The target is an NFACT RNA-binding domain-containing protein from fungi.

Target sequence: MVLFFQSVAHEPPVVIYMGKDKVENEDLIKYAWPQDIWFHVDKLSSAHVYLRLPAGMAWEAIPEPLLVDCAQLVKANSIEGNKKDNLTIIYTPADNLKKTGDMATGQVSFHNDRRVKRIHIAKRENTIVNRLNKTKVVKEVDHEAERIERVKKENTEKRAAAVLKQKADAELAKQREAEKAARSYDTLFSGGDDYEEEEQAPRKSVRALEEDFM

Starting nanobody binder, numbered sequentially rather than by an antibody scheme: EVQLVESGGGLVQPGGSLRLSCAASGFTSSTAYAIGWVRRAPGKGEELVARIVPLFDFTSYADSVKGRFTISADISKNTAYLQMNSLRVEDTAVYYCARSQFGEIVPGSSLTYWGQGTLVTVSS

The predicted pose of the binder on its target:
């Protein structure tokens, strides 16, 4: 069972989720999306809270109101952490979490310690916690089925992007060859033949690739 | 396997109403998905018209349609609806159903599924 929450600290609102128990928390360590952001109390046993990072948002630049929503939810759902003031909440992309076979249930380490950030929470903010709790929905999730659906979609889009890049590279190469030929032709036939001044290959069309992405 | 099927488009006079439907099939039923409508008019880019997250019954709208359009969902039928009232010539576009597994529809996103589109024409 996964607990889903919605934060309106961002427009459009974003999904926050956590496991109902330690068994589900182990599944989520494995099945979280690579771009999901994991939140946990530093140095204490804690809830594992995940933010579905909005497209185009850098995880290093998550707006503070959204970070506070996630951090308050972590605190409120942590047995020891909920009782303590002045907590440090750590967060990192889910793909930075490392789980080895010798770690206890719910224990994690990091592939790169420099990709872990911190936020300070002085105390529980009931206004925030109550707002988030009003959005809570409990759902059974087939994690493997959802992973398969996501990976299939990602692979399809990756192939489509590669095809577009190949076409753009071929069009650019064609334009460069036409420019080279035009220069060679001008060099060979200088001297008053009735050639139009065609110094300007259609160079403006070179930017069509940039309009599609980047 | 996954499929989004739109219906309900057509020709309507200014001030008229239409109701679009989007039936989803082949998707998992256990995630907090978003479903909505993106429109494309000739000479214009894609515009996210309306979005619902059925799990939360949360809706959002483009400023251009707010107060005139209403999005809803029937979770049991895996179907979203767009009630379009007080239609204007400017609403003429192809309307695409769009779905994402988690809460967000971004035009051009690689994580979004798209329907084939349904044409809405608002003309005197």
């Amino acid at each position: 069972m996964v607990l889903f929450f919605q934060s309106v600290a961002h427009e459009p609102p974003v999904v926050i989720y956590m496991g109902k128990d330690k068994v589900e928390n182990e599944d989520l360590i494995k099945y979280a999306w690579p771009q999901d952001i994991w939140f946990h109390v530093d140095k204490l046993s804690s809830a594992h809270v995940y933010l579905r990072l909005p497209a185009g948002m850098a995880w290093e630049a998550i707006p503070e109101p959204l970070l506070v929503d996630c951090a308050q939810l972590v605190k409120a759902n942590s047995i020891e952490g909920n009782k303590k003031d002045n907590l440090t909440i750590i967060y990192t992309p889910a793909d930075n979490l490392k789980k080895t076979g010798d770690m206890a249930t719910g224990q994690v380490s990091f592939h790169n310690d420099r990709r872990v950030k911190r936020i300070h929470i002085a105390k529980r903010e009931n206004t925030i916690v109550n707002r988030l709790n009003k959005t809570k929905v409990v759902k059974e999730v087939d994690h493997e089925a959802e992973r398969i659906e996501r990976v299939k979609k990602e692979n399809t889009e990756k192939r489509a992007a590669a095809v577009l890049k190949q076409k753009a590279d071929a069009e650019l190469a064609k334009q460069r060859e036409a420019e080279k030929a035009a220069r060679s032709y001008d060099t060979l036939f200088s001297g008053g033949d009735d050639y139009e001044e065609e110094e300007q290959a259609p160079r403006k069309s070179v930017r069509a690739l940039e309009e599609d992405f980047m | 396997e996954v499929q989004l099927v739109e219906s309900g488009g057509g020709l309507v006079q200014p001030g008229g109403s239409l109701r679009l439907s989007c039936a989803a099939s082949g998707f998992t039923s256990s995630t907090a998905y978003a479903i909505g409508w993106v429109r494309r008019a000739p000479g214009k880019g894609e515009e996210l018209v309306a979005r619902i997250v059925p799990l939360f019954d949360f809706t959002s709208y483009a400023d251009s349609v707010k107060g005139r359009f209403t999005i809803s969902a029937d979770i049991s039928k895996n179907t979203a609806y767009l009630q379009m009232n007080s239609l204007r010539v400017e609403d003429t576009a192809v309307y695409y159903c769009a779905r994402s597994q988690f809460g967000e529809i971004v035009p051009g996103s690689s994580l979004t599924y798209w329907g084939q589109g349904t044409l809405v024409t608002v003309s005197s």

All structures and outcomes here are computed predictions, and none has been measured in an experiment.

Suppose the starting binder carries F102->N/T112->S. Does it become a poorer binder of the target?

Prediction: Yes, a much poorer one. In the parent sequence, CDR3 residue F102 rests against target W33 and R52, and binder T112 makes a backbone hydrogen bond to target K153. The variant has no reliable placement on the target. Losing the aromatic ring is a plausible cause, though the two edits cannot be separated.

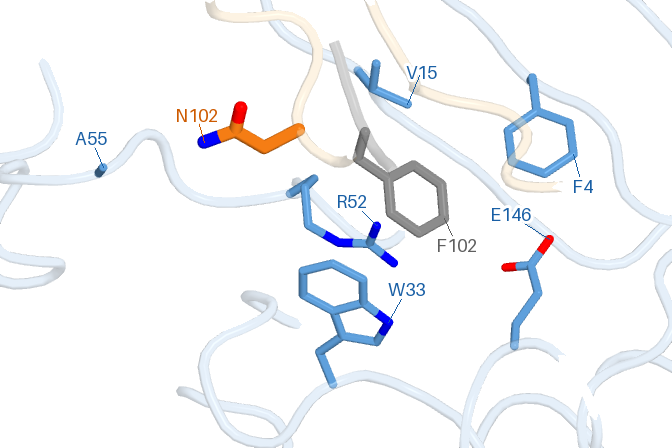
F102->N near target W33 and R52, with the old side chain gray, the new one orange and target residues blue. Each close-up shows one of several predicted models, with close polar atoms joined by dashes; only those that persist from model to model count as bonds in the text.

Rank T31->N/L111->I against the parent sequence: which binds more strongly?

Prediction: The parent sequence, by far. Its CDR1 residue T31 hydrogen-bonds to target E146 through both backbone and side chain, while its L111 leans on target E154. The variant cannot be placed with confidence, which suggests that at least one position is sensitive to side-chain shape.

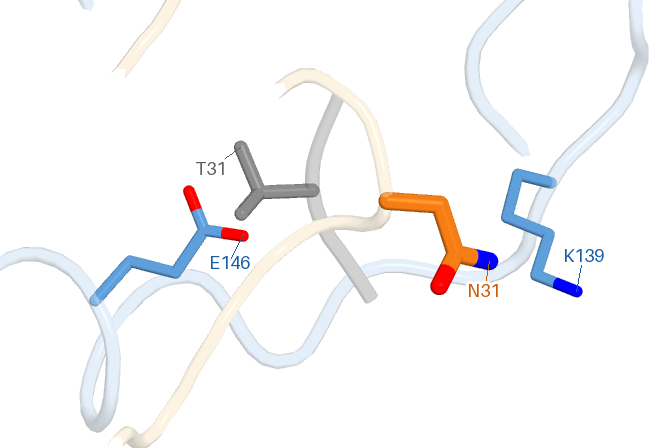
T31->N beside target K139 and E146.

Would you expect T28->N/E104->L to destabilise the complex?

Prediction: Yes, it is likely to be greatly destabilised. Binder T28 makes a backbone hydrogen bond to target E149, and binder E104 lies against target P54 and hydrogen-bonds to the backbone of target A55. A leucine side chain cannot form hydrogen bonds, which may partly explain why no dependable binding mode emerges.

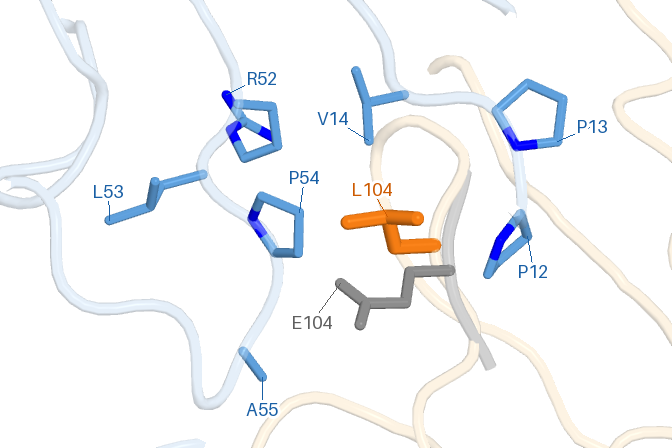
E104->L near target P12, P54 and A55.

Would S29->W/E104->V be a gain or a loss for binding?

Prediction: A large loss. Binder S29, whose backbone hydrogen-bonds to target K139, becomes very bulky, and binder position 104 again loses its polar group near target A55. Either could be responsible, and the variant's position is too uncertain to show new contacts.

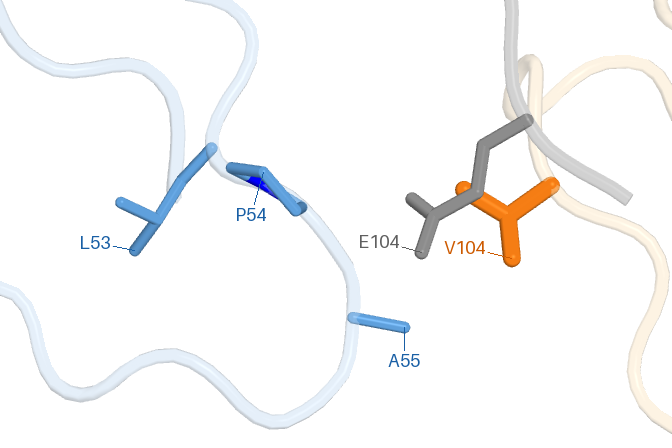
E104->V beside target L53, P54 and A55.

Does T31->F strengthen binding to the target?

Prediction: No, binding gets weaker. The ring touches target F4, R52, V141 and E146, but threonine's hydrogen bonds to E146 disappear. Although binder Q101 picks up a bond to that glutamate, the new contacts apparently do not repay the loss.

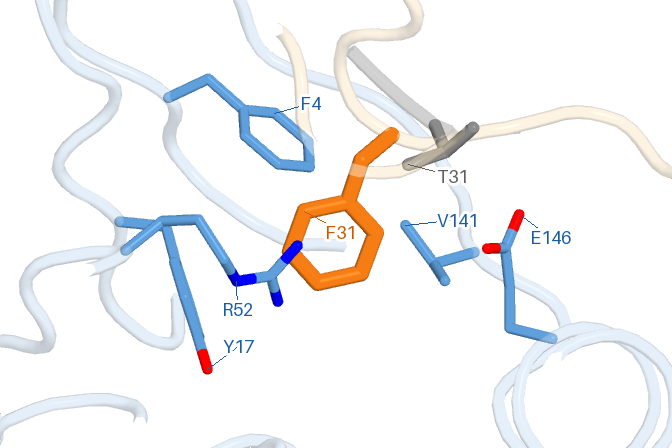
T31->F among target F4, R52, V141 and E146.

Does A32->S/F102->W raise, lower or preserve binding?

Prediction: It roughly preserves it. Serine keeps alanine's contacts with target F4 and V15. Tryptophan still meets target W33 and R52, adding contact with target Q35 and a hydrogen bond to the backbone of target L53. Binder S30 and T31 each lose hydrogen bonding to target E146, perhaps offsetting this. The starting design remains the parent sequence.

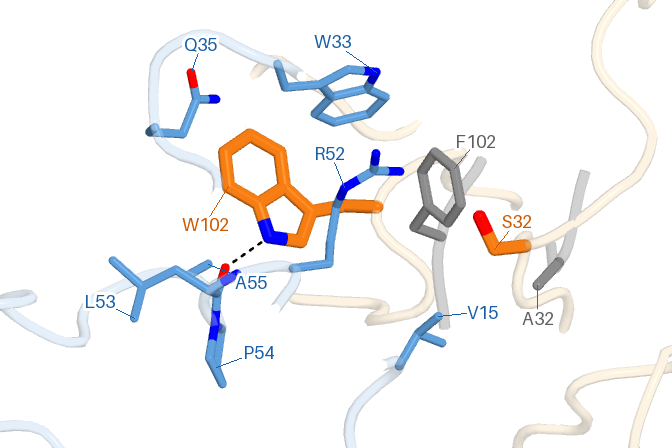
A32->S/F102->W with target V15, W33, Q35, R52 and L53.

Suppose R51->K/Y113->R is present. Is the nanobody a poorer binder?

Prediction: Yes, a far poorer one. Binder R51 only grazes target P12 and P13, whereas binder Y113 lies along target K153. Arginine would put a positive charge beside that lysine, but with paired edits and no trustworthy model of the complex, repulsion is only a guess.

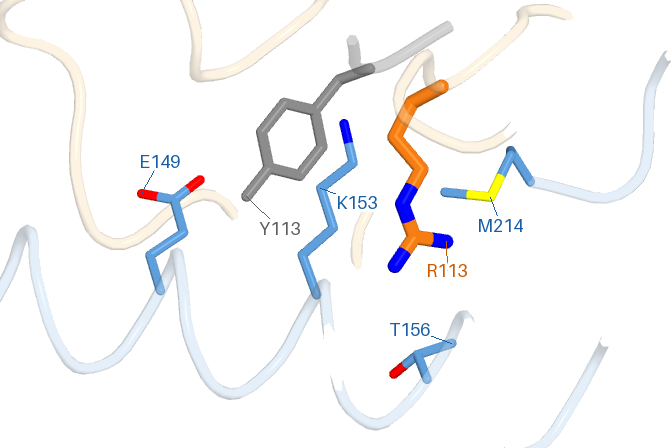
Y113->R near target E149, K153, T156 and M214.

Which binds more strongly, Q101->L/F102->W or the parent sequence?

Prediction: The variant appears much stronger. Leucine keeps glutamine's contacts with target W33 and E149 and also reaches R150 on the target helix. Tryptophan holds target W33 and R52 and extends to target A55. Both plausibly bury more nonpolar surface, including the carbon stems of charged side chains. Tryptophan made little difference alongside A32->S, which hints at a role for leucine, but neither edit is tested alone. This variant becomes the parent sequence.

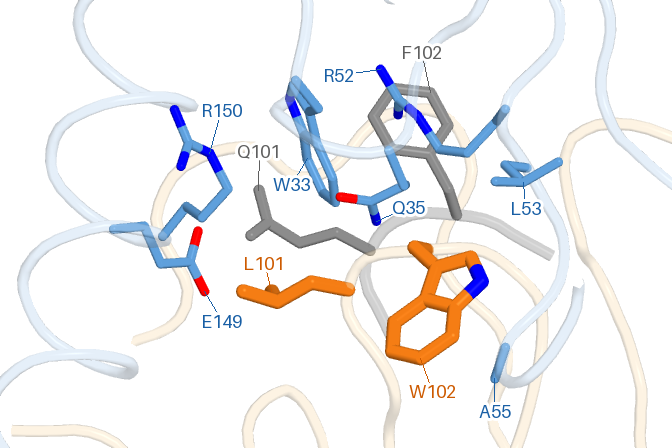
Q101->L/F102->W with target W33, R52, A55, E149 and R150.

Would you expect L101->D to destabilise the complex?

Prediction: Yes, probably severely. Leucine fits against target W33, E149 and R150, while the aspartate variant finds no convincing placement. A short, charged side chain presumably gives up nonpolar contact and may be repelled by target E149.

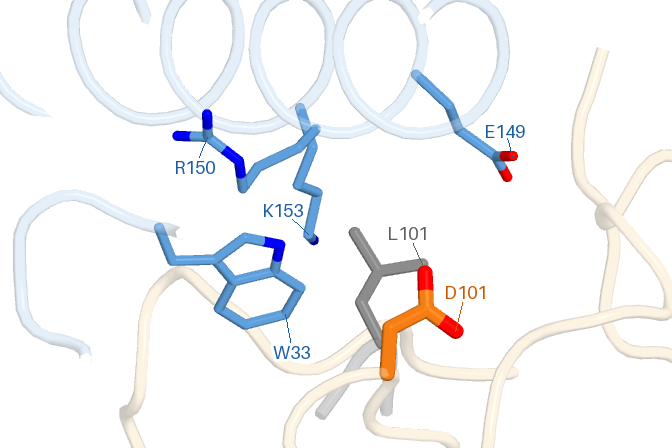
L101->D beside target W33, E149, R150 and K153.

Is T112->N/Y113->N a gain or a loss for binding?

Prediction: A large loss. Binder position 112 gives up its backbone hydrogen bond to target K153, and position 113 trades ring contact with that lysine for a hydrogen bond. Binder R99 gains a salt bridge to target E149, but binder T28, L101 and W102 lose links to target E149, R150 and A55, respectively. The new polar contacts seem a poor exchange.

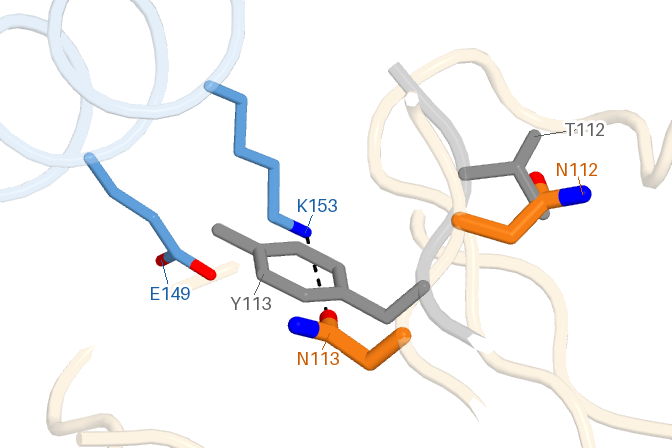
T112->N/Y113->N beside target E149 and K153.

Does Y113->I strengthen binding?

Prediction: No, binding gets much weaker. The tyrosine ring that lies along target K153 is gone, and no reliable arrangement of the complex remains. Hydrophobicity alone seems insufficient here, perhaps because a flat ring covers the lysine's stem better than a branched side chain does.

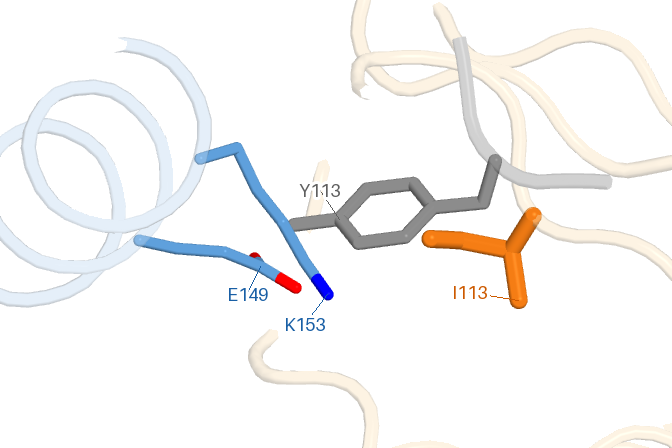
Y113->I beside target E149 and K153.

Is binding raised, lowered or preserved by F27->Y/F56->I?

Prediction: Sharply lowered. Binder position 27 just brushes target E149 with either ring. In CDR2, F56 spans target strand residues F4, F5, Q6 and V137, of which isoleucine retains only V137. The binder shifts, and its A32 loses contact with target V15. The reduced coverage of the strands is the likelier cause, though it is not isolated.

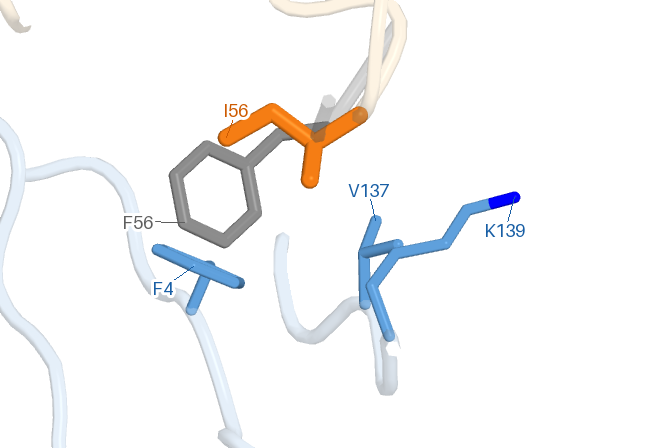
F56->I near target F4, V137 and K139, with the old binder laid onto the new pose.

Suppose the binder carries V106->Q. Does it bind more poorly?

Prediction: No, about as well as before. Either side chain only skims target A55, so this CDR3 position probably contributes little. The edit is not carried forward.

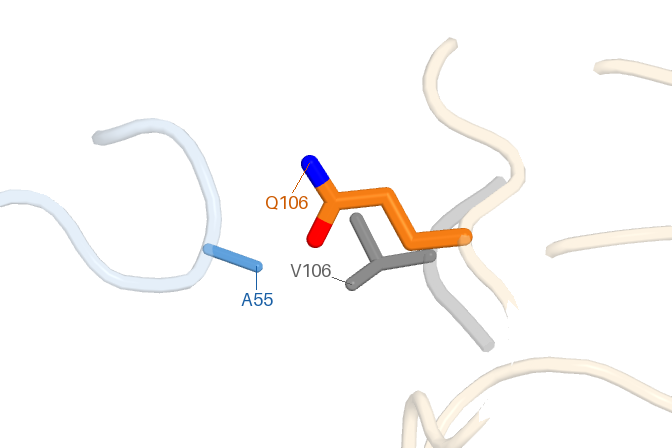
V106->Q beside target A55.

Rank L55->H/F56->Y against the parent sequence: which binds more strongly?

Prediction: The parent sequence, by a wide margin. Its L55 and F56 together cover target F4 and V137. Both edits bring polar groups to this greasy patch, where burial may be costly, but the variant's placement is too doubtful to confirm that.

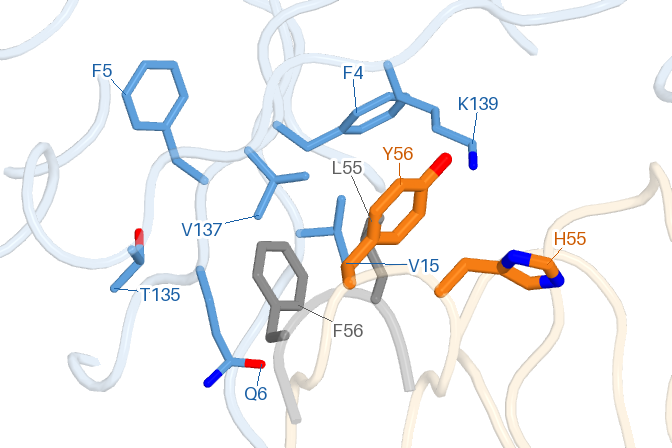
L55->H/F56->Y with target F4, F5, Q6, V137 and K139.

Would you expect I52->L to destabilise the complex?

Prediction: No, the complex is likely stabilised. Neither side chain at this CDR2 position makes lasting contact with the target, although binder L101 now also reaches target K153. The contacts do not clearly explain the gain, which may come indirectly through loop shape. The edit joins Q101->L/F102->W in the parent sequence.

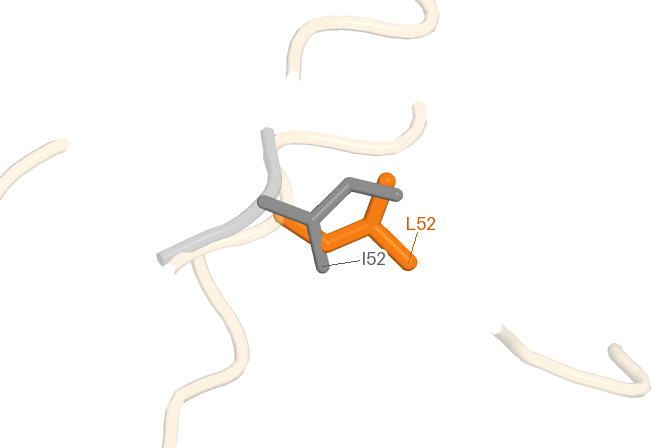
I52->L, with no target residue close enough to be drawn.

Would P107->G be a gain or a loss for binding?

Prediction: A large loss. Neither residue consistently touches the target, yet the binder shifts. Its T31, L101 and W102 lose contact with target V141, R150 and A55, respectively, while CDR1 gains contacts with target E146. Rigid proline may hold CDR3 in a shape that flexible glycine cannot maintain.

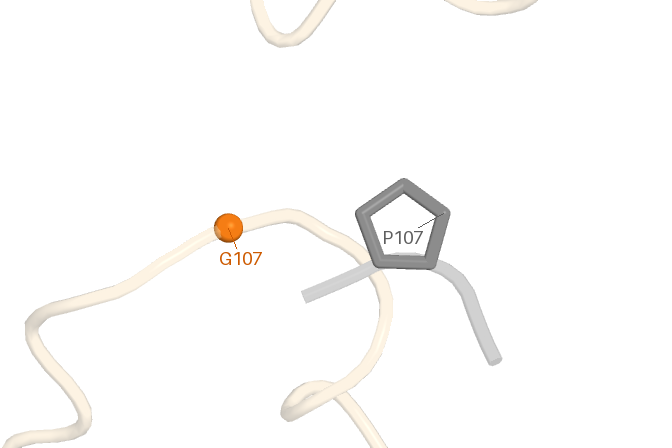
P107->G, with the old binder laid onto the new pose and no target residue near enough to be drawn.

Does L101->Y strengthen binding to the target?

Prediction: No, binding gets far weaker. Leucine sits against target E149, R150 and K153. Tyrosine instead touches target W33 and E149, hydrogen-bonding to the latter. The binder moves, and its T31 and W102 part from target K139 and A55, respectively, suggesting that the ring is too large for leucine's place.

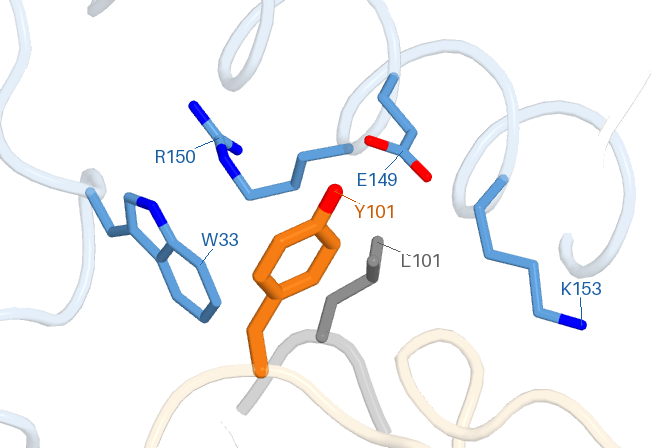
L101->Y among target W33, E149, R150 and K153.

Does T31->S raise, lower or preserve binding?

Prediction: It roughly preserves it. Serine loses contact with target V141, and binder S29 loses its backbone bond to target E149. However, serine still touches target F4 and K139 and keeps the hydrogen bonds to target E146, so the hydroxyl seems to matter more than threonine's methyl. The parent sequence keeps T31.

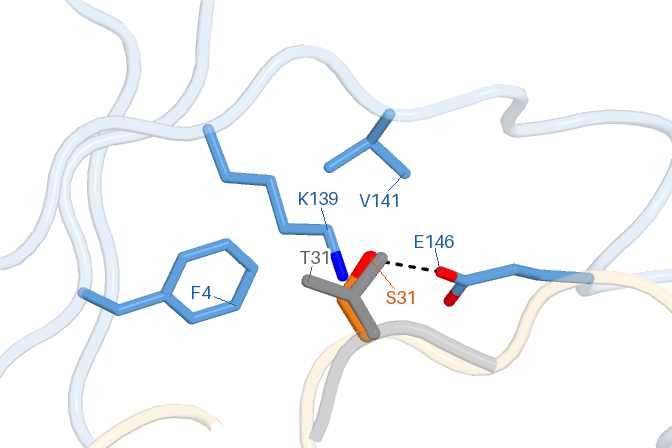
T31->S with target F4, K139, V141 and E146.

The best design overall carries I52->L/Q101->L/F102->W and is predicted to bind far better than the start, with a confidently modelled interface.

Final sequence: EVQLVESGGGLVQPGGSLRLSCAASGFTSSTAYAIGWVRRAPGKGEELVARLVPLFDFTSYADSVKGRFTISADISKNTAYLQMNSLRVEDTAVYYCARSLWGEIVPGSSLTYWGQGTLVTVSS

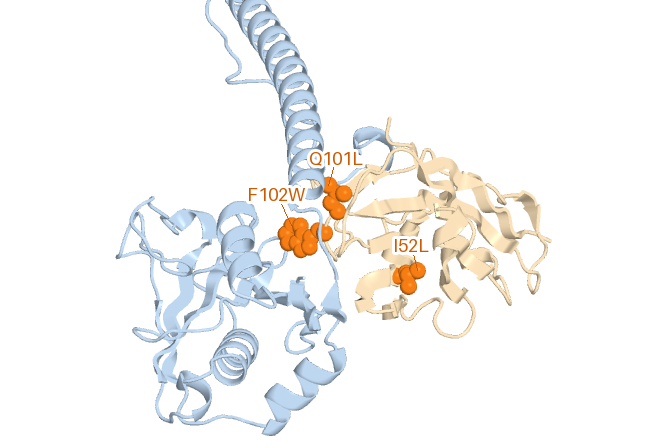
The whole final complex, with the target pale blue, the binder pale orange and side chains that differ from the start as orange spheres.

Against this target, the predictions favor a binder that engages with all three CDRs. In CDR1, they favor a small hydroxyl-bearing residue at position 31, threonine or serine, to hydrogen-bond with target E146. In CDR2, they favor nonpolar L55 and aromatic F56 over target F4 and V137, with leucine at binder position 52 apparently helping indirectly.

In CDR3, the favored pairing is L101 against the target helix at E149, R150 and K153, with W102 against target W33, Q35, R52 and A55. The predictions also support keeping binder Y113 along target K153, and binder P107, probably for loop shape. Binder E104, which hydrogen-bonds to the backbone of target A55, looks worth keeping too, although it is only edited in pairs. Binder position 106 tolerates glutamine.

The predictions disfavor aspartate or tyrosine at binder position 101, phenylalanine at 31, glycine at 107 and loss of the ring at 113. Less certainly, since the evidence comes from paired edits, they also warn against shrinking the side chains at 56 and 102 or bringing polar groups to 55 and 56.